# Reshaping an antibody Fv against SdhE

The target was the FAD assembly factor SdhE from Alphaproteobacteria.

Target sequence: MSFNSLKKTIKYRVSYSGTKETDILYKRYFINQLDKFNQKDLEDIESLLNQFSDNEIYNFLTSKVIIPLEFKRIFNKILNEK

Starting Fv, with the heavy chain (HC) and light chain (LC) each numbered sequentially: VH: EVKLVESGGGLVKPGGSLKLSCAASGFTSSSSAASWVRQTPEKRLEWVATIFLDDGSIYSLDSVKGRFTFFRDNARNTLYLQMSSLRSEDTAMYFCSRRVSGEVTEYWGQGTLVTVSS VL: DVLMTQTPLSLPVGLGDQASISCRSSQSPKSSLLKNMLEWYLQKPGQSPKLLIYKASNRLSGVPDRFSGSGSGTDFTLKISRVEAEDLGVYYCFQPGEDPDTFGGGTKLEIK

Structure prediction before any mutation:
């Protein structure tokens, strides 16, 4: 899947969480940061969005649940907004 | 009250141009995306474009690239569709729609009719 | 491009009957994120389309629970239990994630 096609797919996926709180975090951490992510980063984001529910990802983003080791690299990049 | 109003449709000859507007009012939250969808005389719906309002990216049909330009006026809360090199197959009712952040509701305008005929 | 094929094209029903509308995509999603990225719209006569179902099975607020969506991958179904007069119109499926976004051809729900 091309770089731009994967960006579009991720944007649609994160636009329909069903709660305002989750959508605010998805805008902040995914949508607003899409330009800093390379192809590998987008593939890792695709994997995490596929493996976890919106509620689980919310708990990871708010530090309520420990981030699984295999996703630590991409979550560190997501949470570092610089 | 949330409202979208399309305008600018009309009758044009092939090769002509039209500028459509989608004026938004009553929105209290920022919009995440806006789309243009057209409905042919045969009642088929065709997606034309989506504008992701957070980053300004635009995705559109290949068949309209180079002929249709999408832009926005944030001060007027209005999206524009500049159409050029119009063809008979562009004849349709043109709708705009919006999704707002944090909502699962989608808002649509009433449509504006574009007729391309000799 | 993903072709969305709806069946039937016309569905005459009696009031109170169950209706079932099928939507099939021409190819499997290129991303697993798109396996349930399917929407259902209703367009009543003289009106703009109105979103009923998102992500294959989630009803929007205000959509009656007699509407249910199901499916994943390439095969999707909209069911209406106990059809009412307000349900009449044309139903469209829509896939918004695979570029270009595409609608199905429509299914007209009408009184027999």
């Amino acid at each position: 899947m091309s770089f731009n096609s994967l960006k579009k797919t991720i944007k649609y996926r994160v636009s329909y969480s069903g709660t305002k709180e989750t959508d605010i975090l998805y805008k902040r951490y995914f949508i607003n940061q899409l330009d800093k992510f390379n192809q590998k980063d987008l593939e890792d984001i695709e994997s995490l969005l596929n493996q976890f529910s919106d509620n689980e990802i919310y708990n990871f983003l708010t530090s309520k649940v420990i981030i699984p080791l295999e996703f630590k690299r991409i979550f560190n990049k997501i949470l570092n907004e610089k | 009250e949330v409202k979208l109003v399309e305008s600018g449709g009309g009758l044009v000859k092939p090769g002509g141009s039209l500028k459509l507007s989608c004026a938004a009012s009553g929105f209290t939250s920022s919009s995440s995306a806006a789309s243009w969808v057209r409905q042919t005389p045969e009642k088929r719906l065709e997606w034309v474009a989506t504008i992701f309002l957070d980053d300004g990216s635009i995705y559109s049909l290949d068949s309209v690239k180079g002929r249709f330009t999408f832009f926005r006026d944030n001060a007027r809360n209005t999206l524009y569709l500049q159409m050029s090199s119009l063809r008979s197959e562009d004849t349709a009712m043109y709708f705009c729609s919006r999704r707002v952040s944090g909502e699962v509701t989608e808002y649509w305008g009433q449509g504006t009719l574009v007729t391309v005929s000799s | 491009d993903v072709l969305m094929t709806q069946t039937p094209l016309s569905l005459p029903v009696g009031l109170g009957d169950q209706a079932s509308i099928s939507c099939r995509s021409s190819q499997s999603p290129k991303s697993s994120l798109l396996k349930n990225m399917l929407e259902w719209y209703l367009q009543k006569p003289g009106q703009s389309p109105k979103l009923l179902i998102y992500k294959a099975s989630n009803r929007l607020s205000g959509v009656p629970d007699r509407f249910s969506g199901s499916g994943s991958g390439t095969d999707f179904t909209l069911k209406i239990s106990r059809v009412e007069a307000e349900d009449l119109g044309v139903y469209y499926c829509f896939q918004p994630g695979e570029d270009p976004d595409t609608f199905g051809g429509g299914t007209k729900l009408e009184i027999k």

Every structure and binding effect described here was predicted by computation, not measured.

## Design 1

Threonine went in place of both HC Tyr59 and HC Ser101, and histidine in place of HC Gly102. The tyrosine had rested against target Lys8, the serine had no steady partner, and the glycine had grazed Lys20 and Asp23 (residues without HC or LC are the target's).

The design ranked lower than the starting Fv, which remained the parent, the best design so far. HC Thr59 hardly reached Lys8, the other newcomers made only faint contacts, and HC Asp54 switched its salt bridge from Lys27 to Lys11. Losing the aromatic ring was one plausible cause.

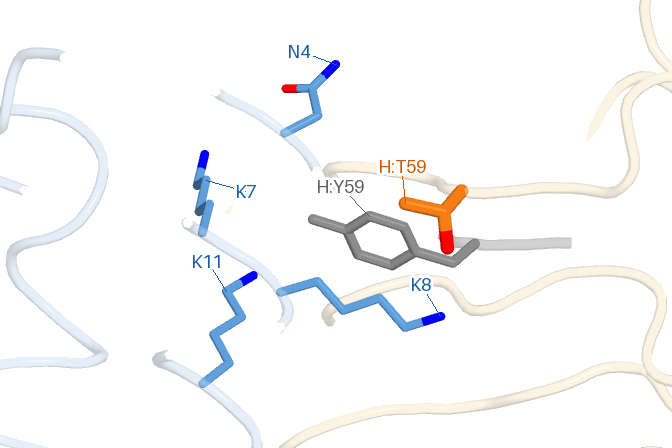
Threonine in place of HC Tyr59, with the old side chain gray, the new one orange, and target Asn4, Lys7, Lys8 and Lys11 blue. Only one of the repeated predictions is pictured each time, with dashes for its possible hydrogen bonds; only those that persist from model to model count as bonds in the text.

## Design 2

Phenylalanine was put in place of HC Arg99, a CDR-H3 residue that lay against Tyr16 and hydrogen-bonded to it.

Predicted affinity rose, and this became the parent. The ring contacted Ser15 and Tyr16. Nearby, HC Ser101 engaged Ser15 and Asp23, and HC Gly102 formed a backbone hydrogen bond with Gly18. An uncharged aromatic probably suited Tyr16 better and helped the loop settle.

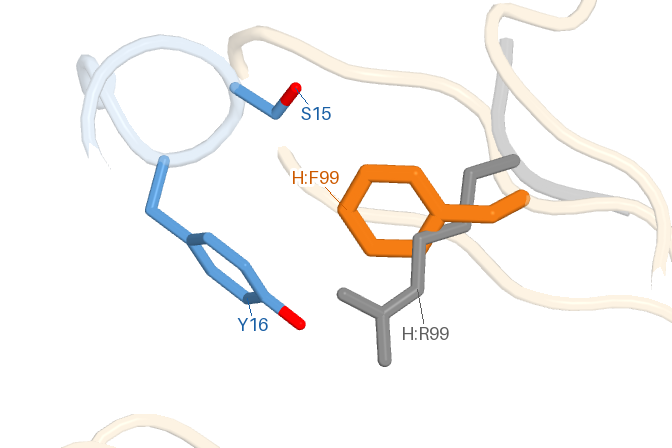
Phenylalanine in place of HC Arg99, beside target Ser15 and Tyr16.

## Design 3

This design had phenylalanine in place of HC Ala33, which lacked a steady contact in CDR-H1, and isoleucine in place of HC Val104, which touched Tyr16.

It was predicted to bind more tightly, and both replacements were carried forward. HC Phe33 reached Tyr12, Ser15 and Tyr16, while HC Ile104 kept Tyr16 and added Gly18, although HC Gly102 lost its bond to Gly18. The larger hydrophobic side chains likely filled space around the target's tyrosines, but neither was tested alone.

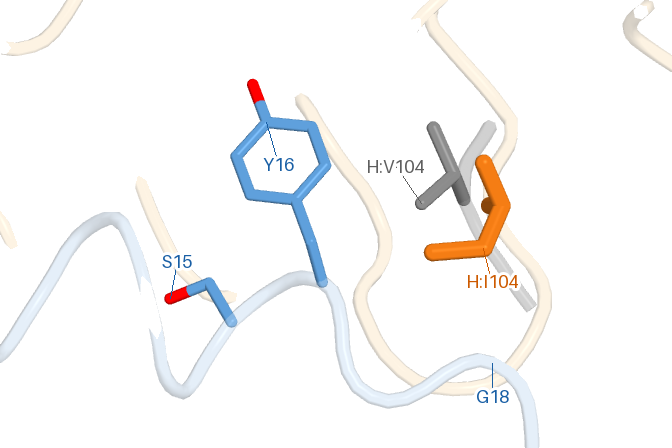
Isoleucine in place of HC Val104, near target Ser15, Tyr16 and Gly18.

## Design 4

Glutamine went in place of HC Ser31, which brushed Lys27, and threonine in place of HC Glu103, which formed a salt bridge with Lys20.

The ranking hardly moved, so the parent stayed. HC Gln31 made a backbone hydrogen bond to Lys27, while HC Thr103 gave up the bridge. Either these effects cancelled or neither mattered much.

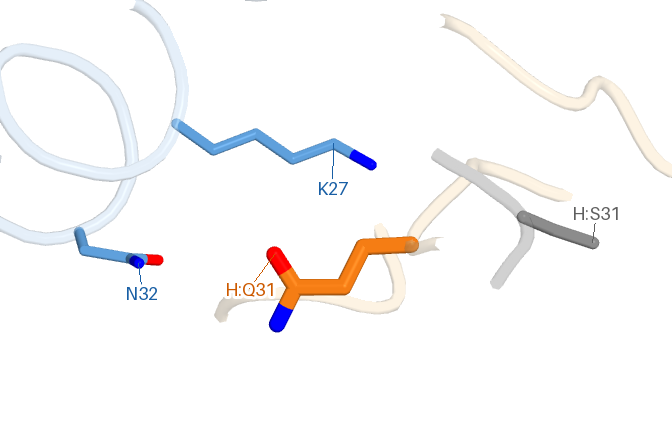
Glutamine in place of HC Ser31, with target Lys27 and Asn32.

## Design 5

Asparagine was introduced in place of both HC Ser32 and HC Tyr59. The serine had skimmed Ser15 and Lys27; the tyrosine had lain along Lys8 and Lys11, hydrogen-bonding to the latter.

Predicted affinity fell. HC Asn32 gained hydrogen bonds to Ser15 and Lys27, but HC Asn59 kept only a glancing contact with Lys8. As in design 1, a short polar residue seemed a poor substitute for a ring that could cover lysine's hydrocarbon stem.

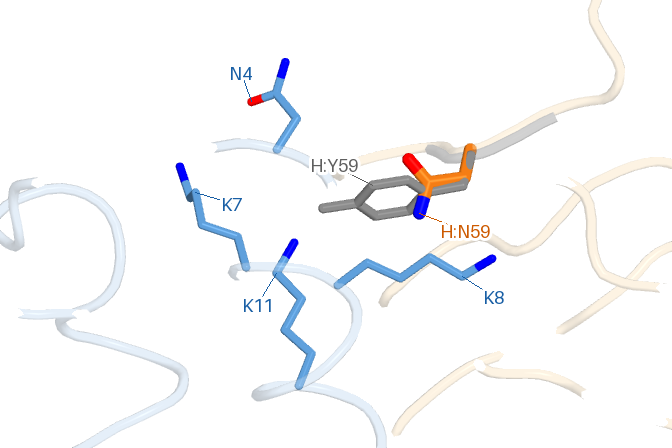
Asparagine in place of HC Tyr59, facing target Asn4, Lys7, Lys8 and Lys11.

## Design 6

The sole replacement was serine in place of HC Thr50, a CDR-H2 residue hydrogen-bonded to Tyr12.

Predicted binding was essentially unchanged, and the parent was retained. The serine had no steady contact, while the backbone of LC Gly97 bonded to Thr9. The original hydrogen bond appeared dispensable or easily compensated.

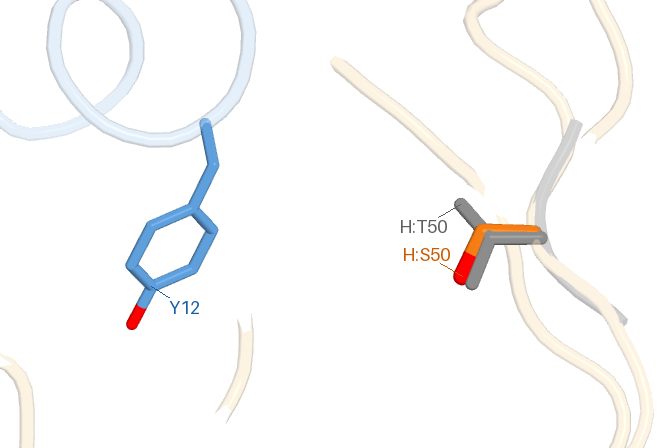
Serine in place of HC Thr50, next to target Tyr12.

## Design 7

Tyrosine went in place of HC Asp55, the salt-bridge partner of Lys11, and histidine in place of HC Ser101, which touched Ser15 and hydrogen-bonded to Asp23.

This design ranked far lower than the parent. HC Tyr55 engaged Asp35 instead of Lys11, HC His101 only grazed Asp23, and neighbouring contacts with Lys11 and Ser15 disappeared. Losing the charge pair, crowding CDR-H3, or both could have been responsible.

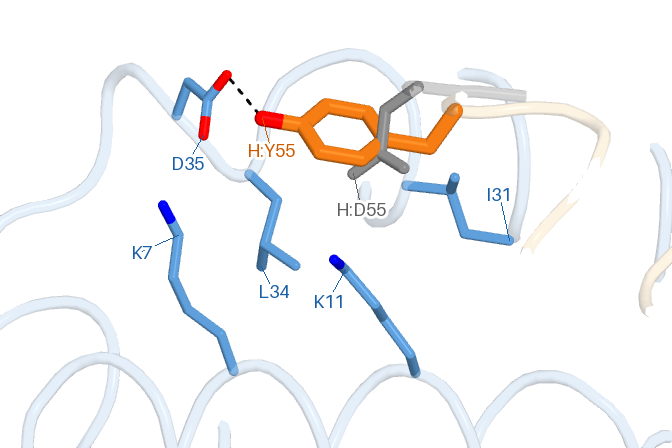
Tyrosine in place of HC Asp55, among target Lys7, Lys11, Ile31, Leu34 and Asp35.

## Design 8

Arginine was put in place of HC Asp54, which paired with Lys27 and touched Ile31. Isoleucine went in place of LC Leu33, which nestled among Thr9, Arg13, Glu46, Leu49 and Asn50 on the target's helices.

The design ranked about level with the parent and was set aside. LC Ile33 kept those neighbours and added Ile10, as suited a similarly sized hydrophobe. HC Arg54 brought like charge near Lys27, a cost perhaps offset by new bonds elsewhere, including one from HC Ser101 to Lys27.

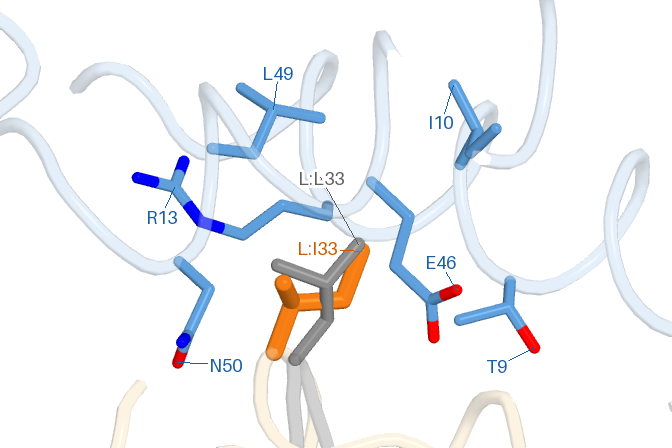
Isoleucine in place of LC Leu33, amid target Thr9, Ile10, Arg13, Glu46, Leu49 and Asn50.

## Design 9

The replacements were isoleucine in place of HC Thr50, aspartate in place of HC Glu103 and histidine in place of LC Ser32. The old residues had made polar bonds to Tyr12, Lys20 and Asn50, respectively.

Predicted affinity held steady, and none was kept. HC Ile50 leaned on Tyr12, HC Asp103 preserved the salt bridge, and LC His32 only brushed Glu46 and Asn50. Nonpolar contact with Tyr12 may have served as well as a hydrogen bond.

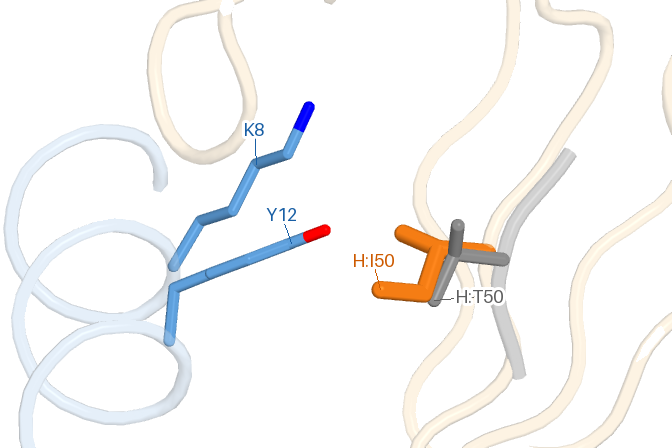
Isoleucine in place of HC Thr50, with target Lys8 and Tyr12.

## Design 10

Valine went in place of LC Lys55, which sat against Tyr16 from CDR-L2 and hydrogen-bonded to its backbone.

With little change in ranking, the parent stood. Valine still touched Tyr16, though HC Phe33 no longer did. The lysine's charge and hydrogen bond apparently offered little net benefit.

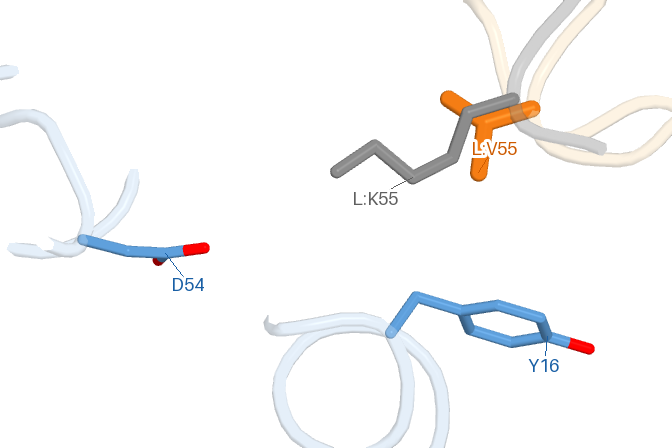
Valine in place of LC Lys55, near target Tyr16 and Asp54.

## Design 11

This design carried glycine in place of HC Glu103 and proline in place of LC Asp99. The acids had formed salt bridges with Lys20 and Lys8, respectively.

Together the replacements were predicted to diminish binding. Both bridges vanished, although LC Pro99 still touched Lys8. Because design 4 had tolerated losing the Lys20 bridge, the Lys8 pairing was the likelier loss, though glycine and proline could also have altered their loops.

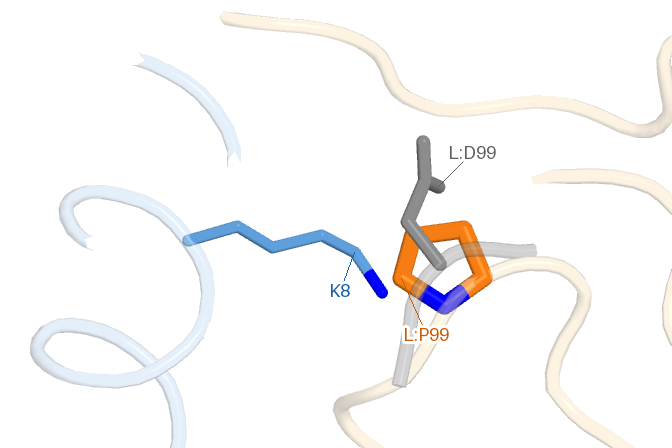
Proline in place of LC Asp99, beside target Lys8.

## Design 12

Glycine went in place of HC Ser29, which just reached Lys20, and lysine in place of LC Tyr54, a framework residue lying against Tyr16.

The result was predicted to bind more weakly. HC Gly29 had no steady partner. LC Lys54 touched Tyr16 and hydrogen-bonded to Tyr12, but HC Phe33, HC Tyr59 and HC Phe99 each lost some contact. Exchanging a ring for a charge may have unsettled the aromatic cluster.

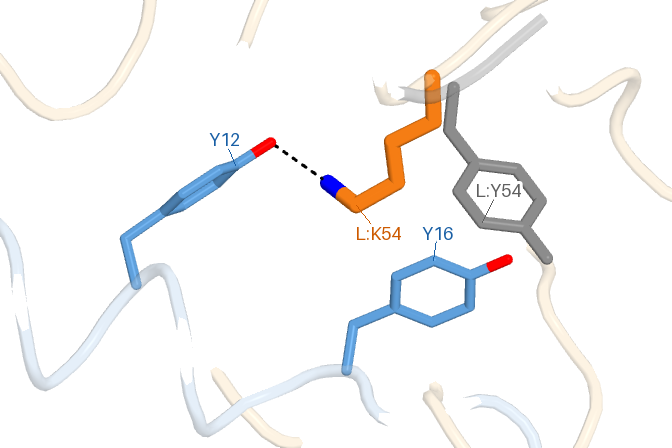
Lysine in place of LC Tyr54, with target Tyr12 and Tyr16.

## Design 13

Tyrosine was put in place of HC Phe99, lysine in place of LC Ser31 and valine in place of LC Leu33. The phenylalanine had contacted Ser15 and Tyr16, the serine Met1 and Glu46, and the leucine its helical niche around Thr9 and Leu49.

The combination ranked lower. HC Tyr99 lost Ser15, LC Lys31 lost the hydrogen bond to Glu46, and LC Val33 no longer reached Thr9, despite new backbone bonds to Glu46 and Asn50. Any of these could have loosened the fit.

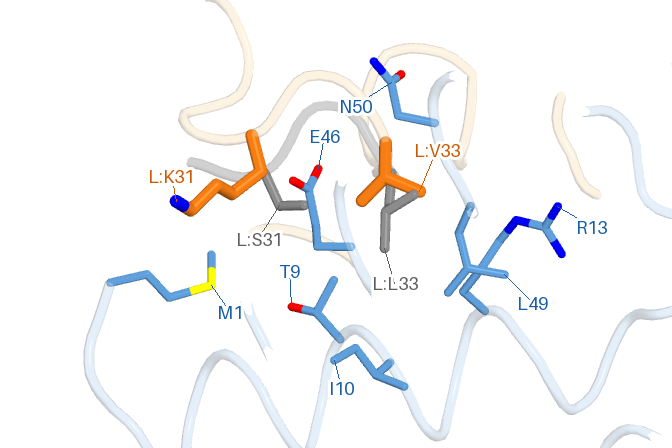
Valine in place of LC Leu33 and lysine in place of LC Ser31, with target residues including Met1, Thr9, Glu46 and Asn50.

## Design 14

Lysine went in place of HC Gly102, asparagine in place of LC Ser32 and methionine in place of LC Pro96. The glycine had hovered by Ser15, Asp23 and the Gly18–Lys20 stretch, the serine had hydrogen-bonded to Asn50, and the proline had touched Tyr12.

The set was predicted to boost binding and became the parent. HC Lys102 lay along Thr19, Lys20 and Asp23, bonding backbone to backbone with Thr19. LC Asn32 touched Asn50 and made a backbone bond to Glu46, while LC Met96 spanned Tyr12 and Tyr16. Longer side chains probably closed gaps, though the credit could not be divided.

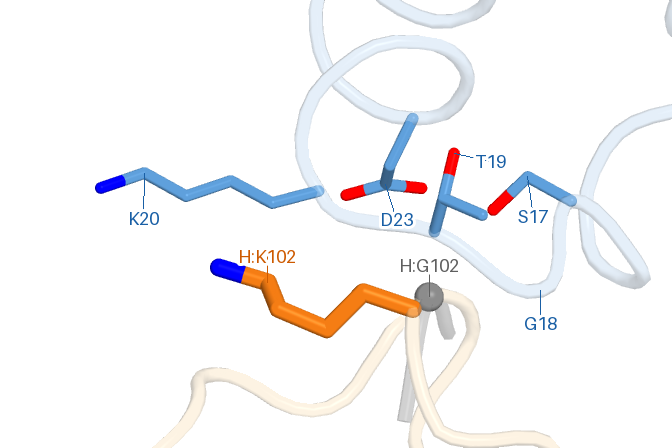
Lysine in place of HC Gly102, along target Ser17, Gly18, Thr19, Lys20 and Asp23.

## Design 15

Glutamate was tried in place of HC Asp54, which contacted Ile31 and formed a salt bridge with Lys27.

Predicted affinity stayed about the same, leaving the parent in place. HC Glu54 still touched both residues but traded the bridge for a hydrogen bond to Asn32, and some CDR-H3 contacts lapsed. As in design 8, the bridge seemed replaceable.

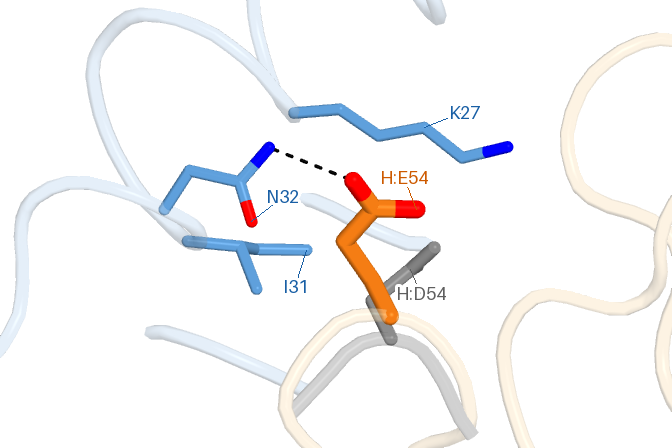
Glutamate in place of HC Asp54, near target Lys27, Ile31 and Asn32.

## What SdhE wants from a binder

Design 14 was the best overall and ranked far higher than the start, with a confidently predicted interface. It had acquired HC Phe33, HC Phe99, HC Lys102, HC Ile104, LC Asn32 and LC Met96.

Final sequence: VH: EVKLVESGGGLVKPGGSLKLSCAASGFTSSSSFASWVRQTPEKRLEWVATIFLDDGSIYSLDSVKGRFTFFRDNARNTLYLQMSSLRSEDTAMYFCSRFVSKEITEYWGQGTLVTVSS VL: DVLMTQTPLSLPVGLGDQASISCRSSQSPKSNLLKNMLEWYLQKPGQSPKLLIYKASNRLSGVPDRFSGSGSGTDFTLKISRVEAEDLGVYYCFQMGEDPDTFGGGTKLEIK

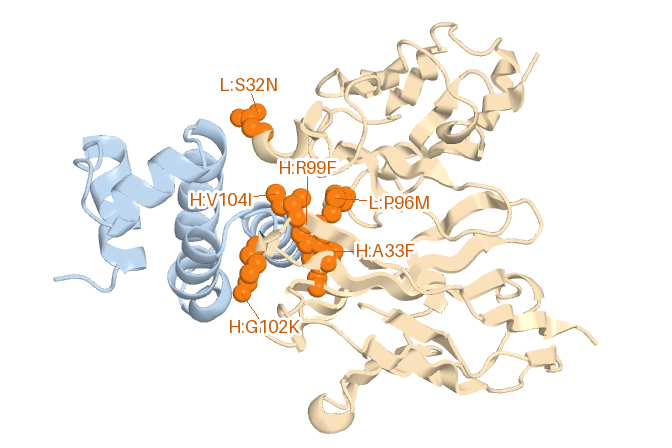
The final complex, with the target pale blue, the binder pale orange, and side chains that differ from the start as orange spheres.

The predictions favored surrounding target Tyr12, Ser15 and Tyr16 with aromatic and hydrophobic side chains. HC Phe99 had the clearest support, while HC Phe33, HC Ile104, LC Met96 and the retained LC Tyr54 were judged only in combinations. Around this core, they favored HC Tyr59 along Lys8 and Lys11, the acids HC Asp55 and LC Asp99 paired with those lysines, and a leucine-sized hydrophobe at LC 33. In CDR-H3, the preferred pattern was a small serine at HC 101 beside a long lysine at HC 102.

HC 50, HC 54 and LC 55 tolerated change without predicted gain. The predictions disfavored combinations that removed interface rings, uncoupled the acids from Lys8 or Lys11, enlarged HC Ser101 or shortened LC Leu33, even when new hydrogen bonds appeared.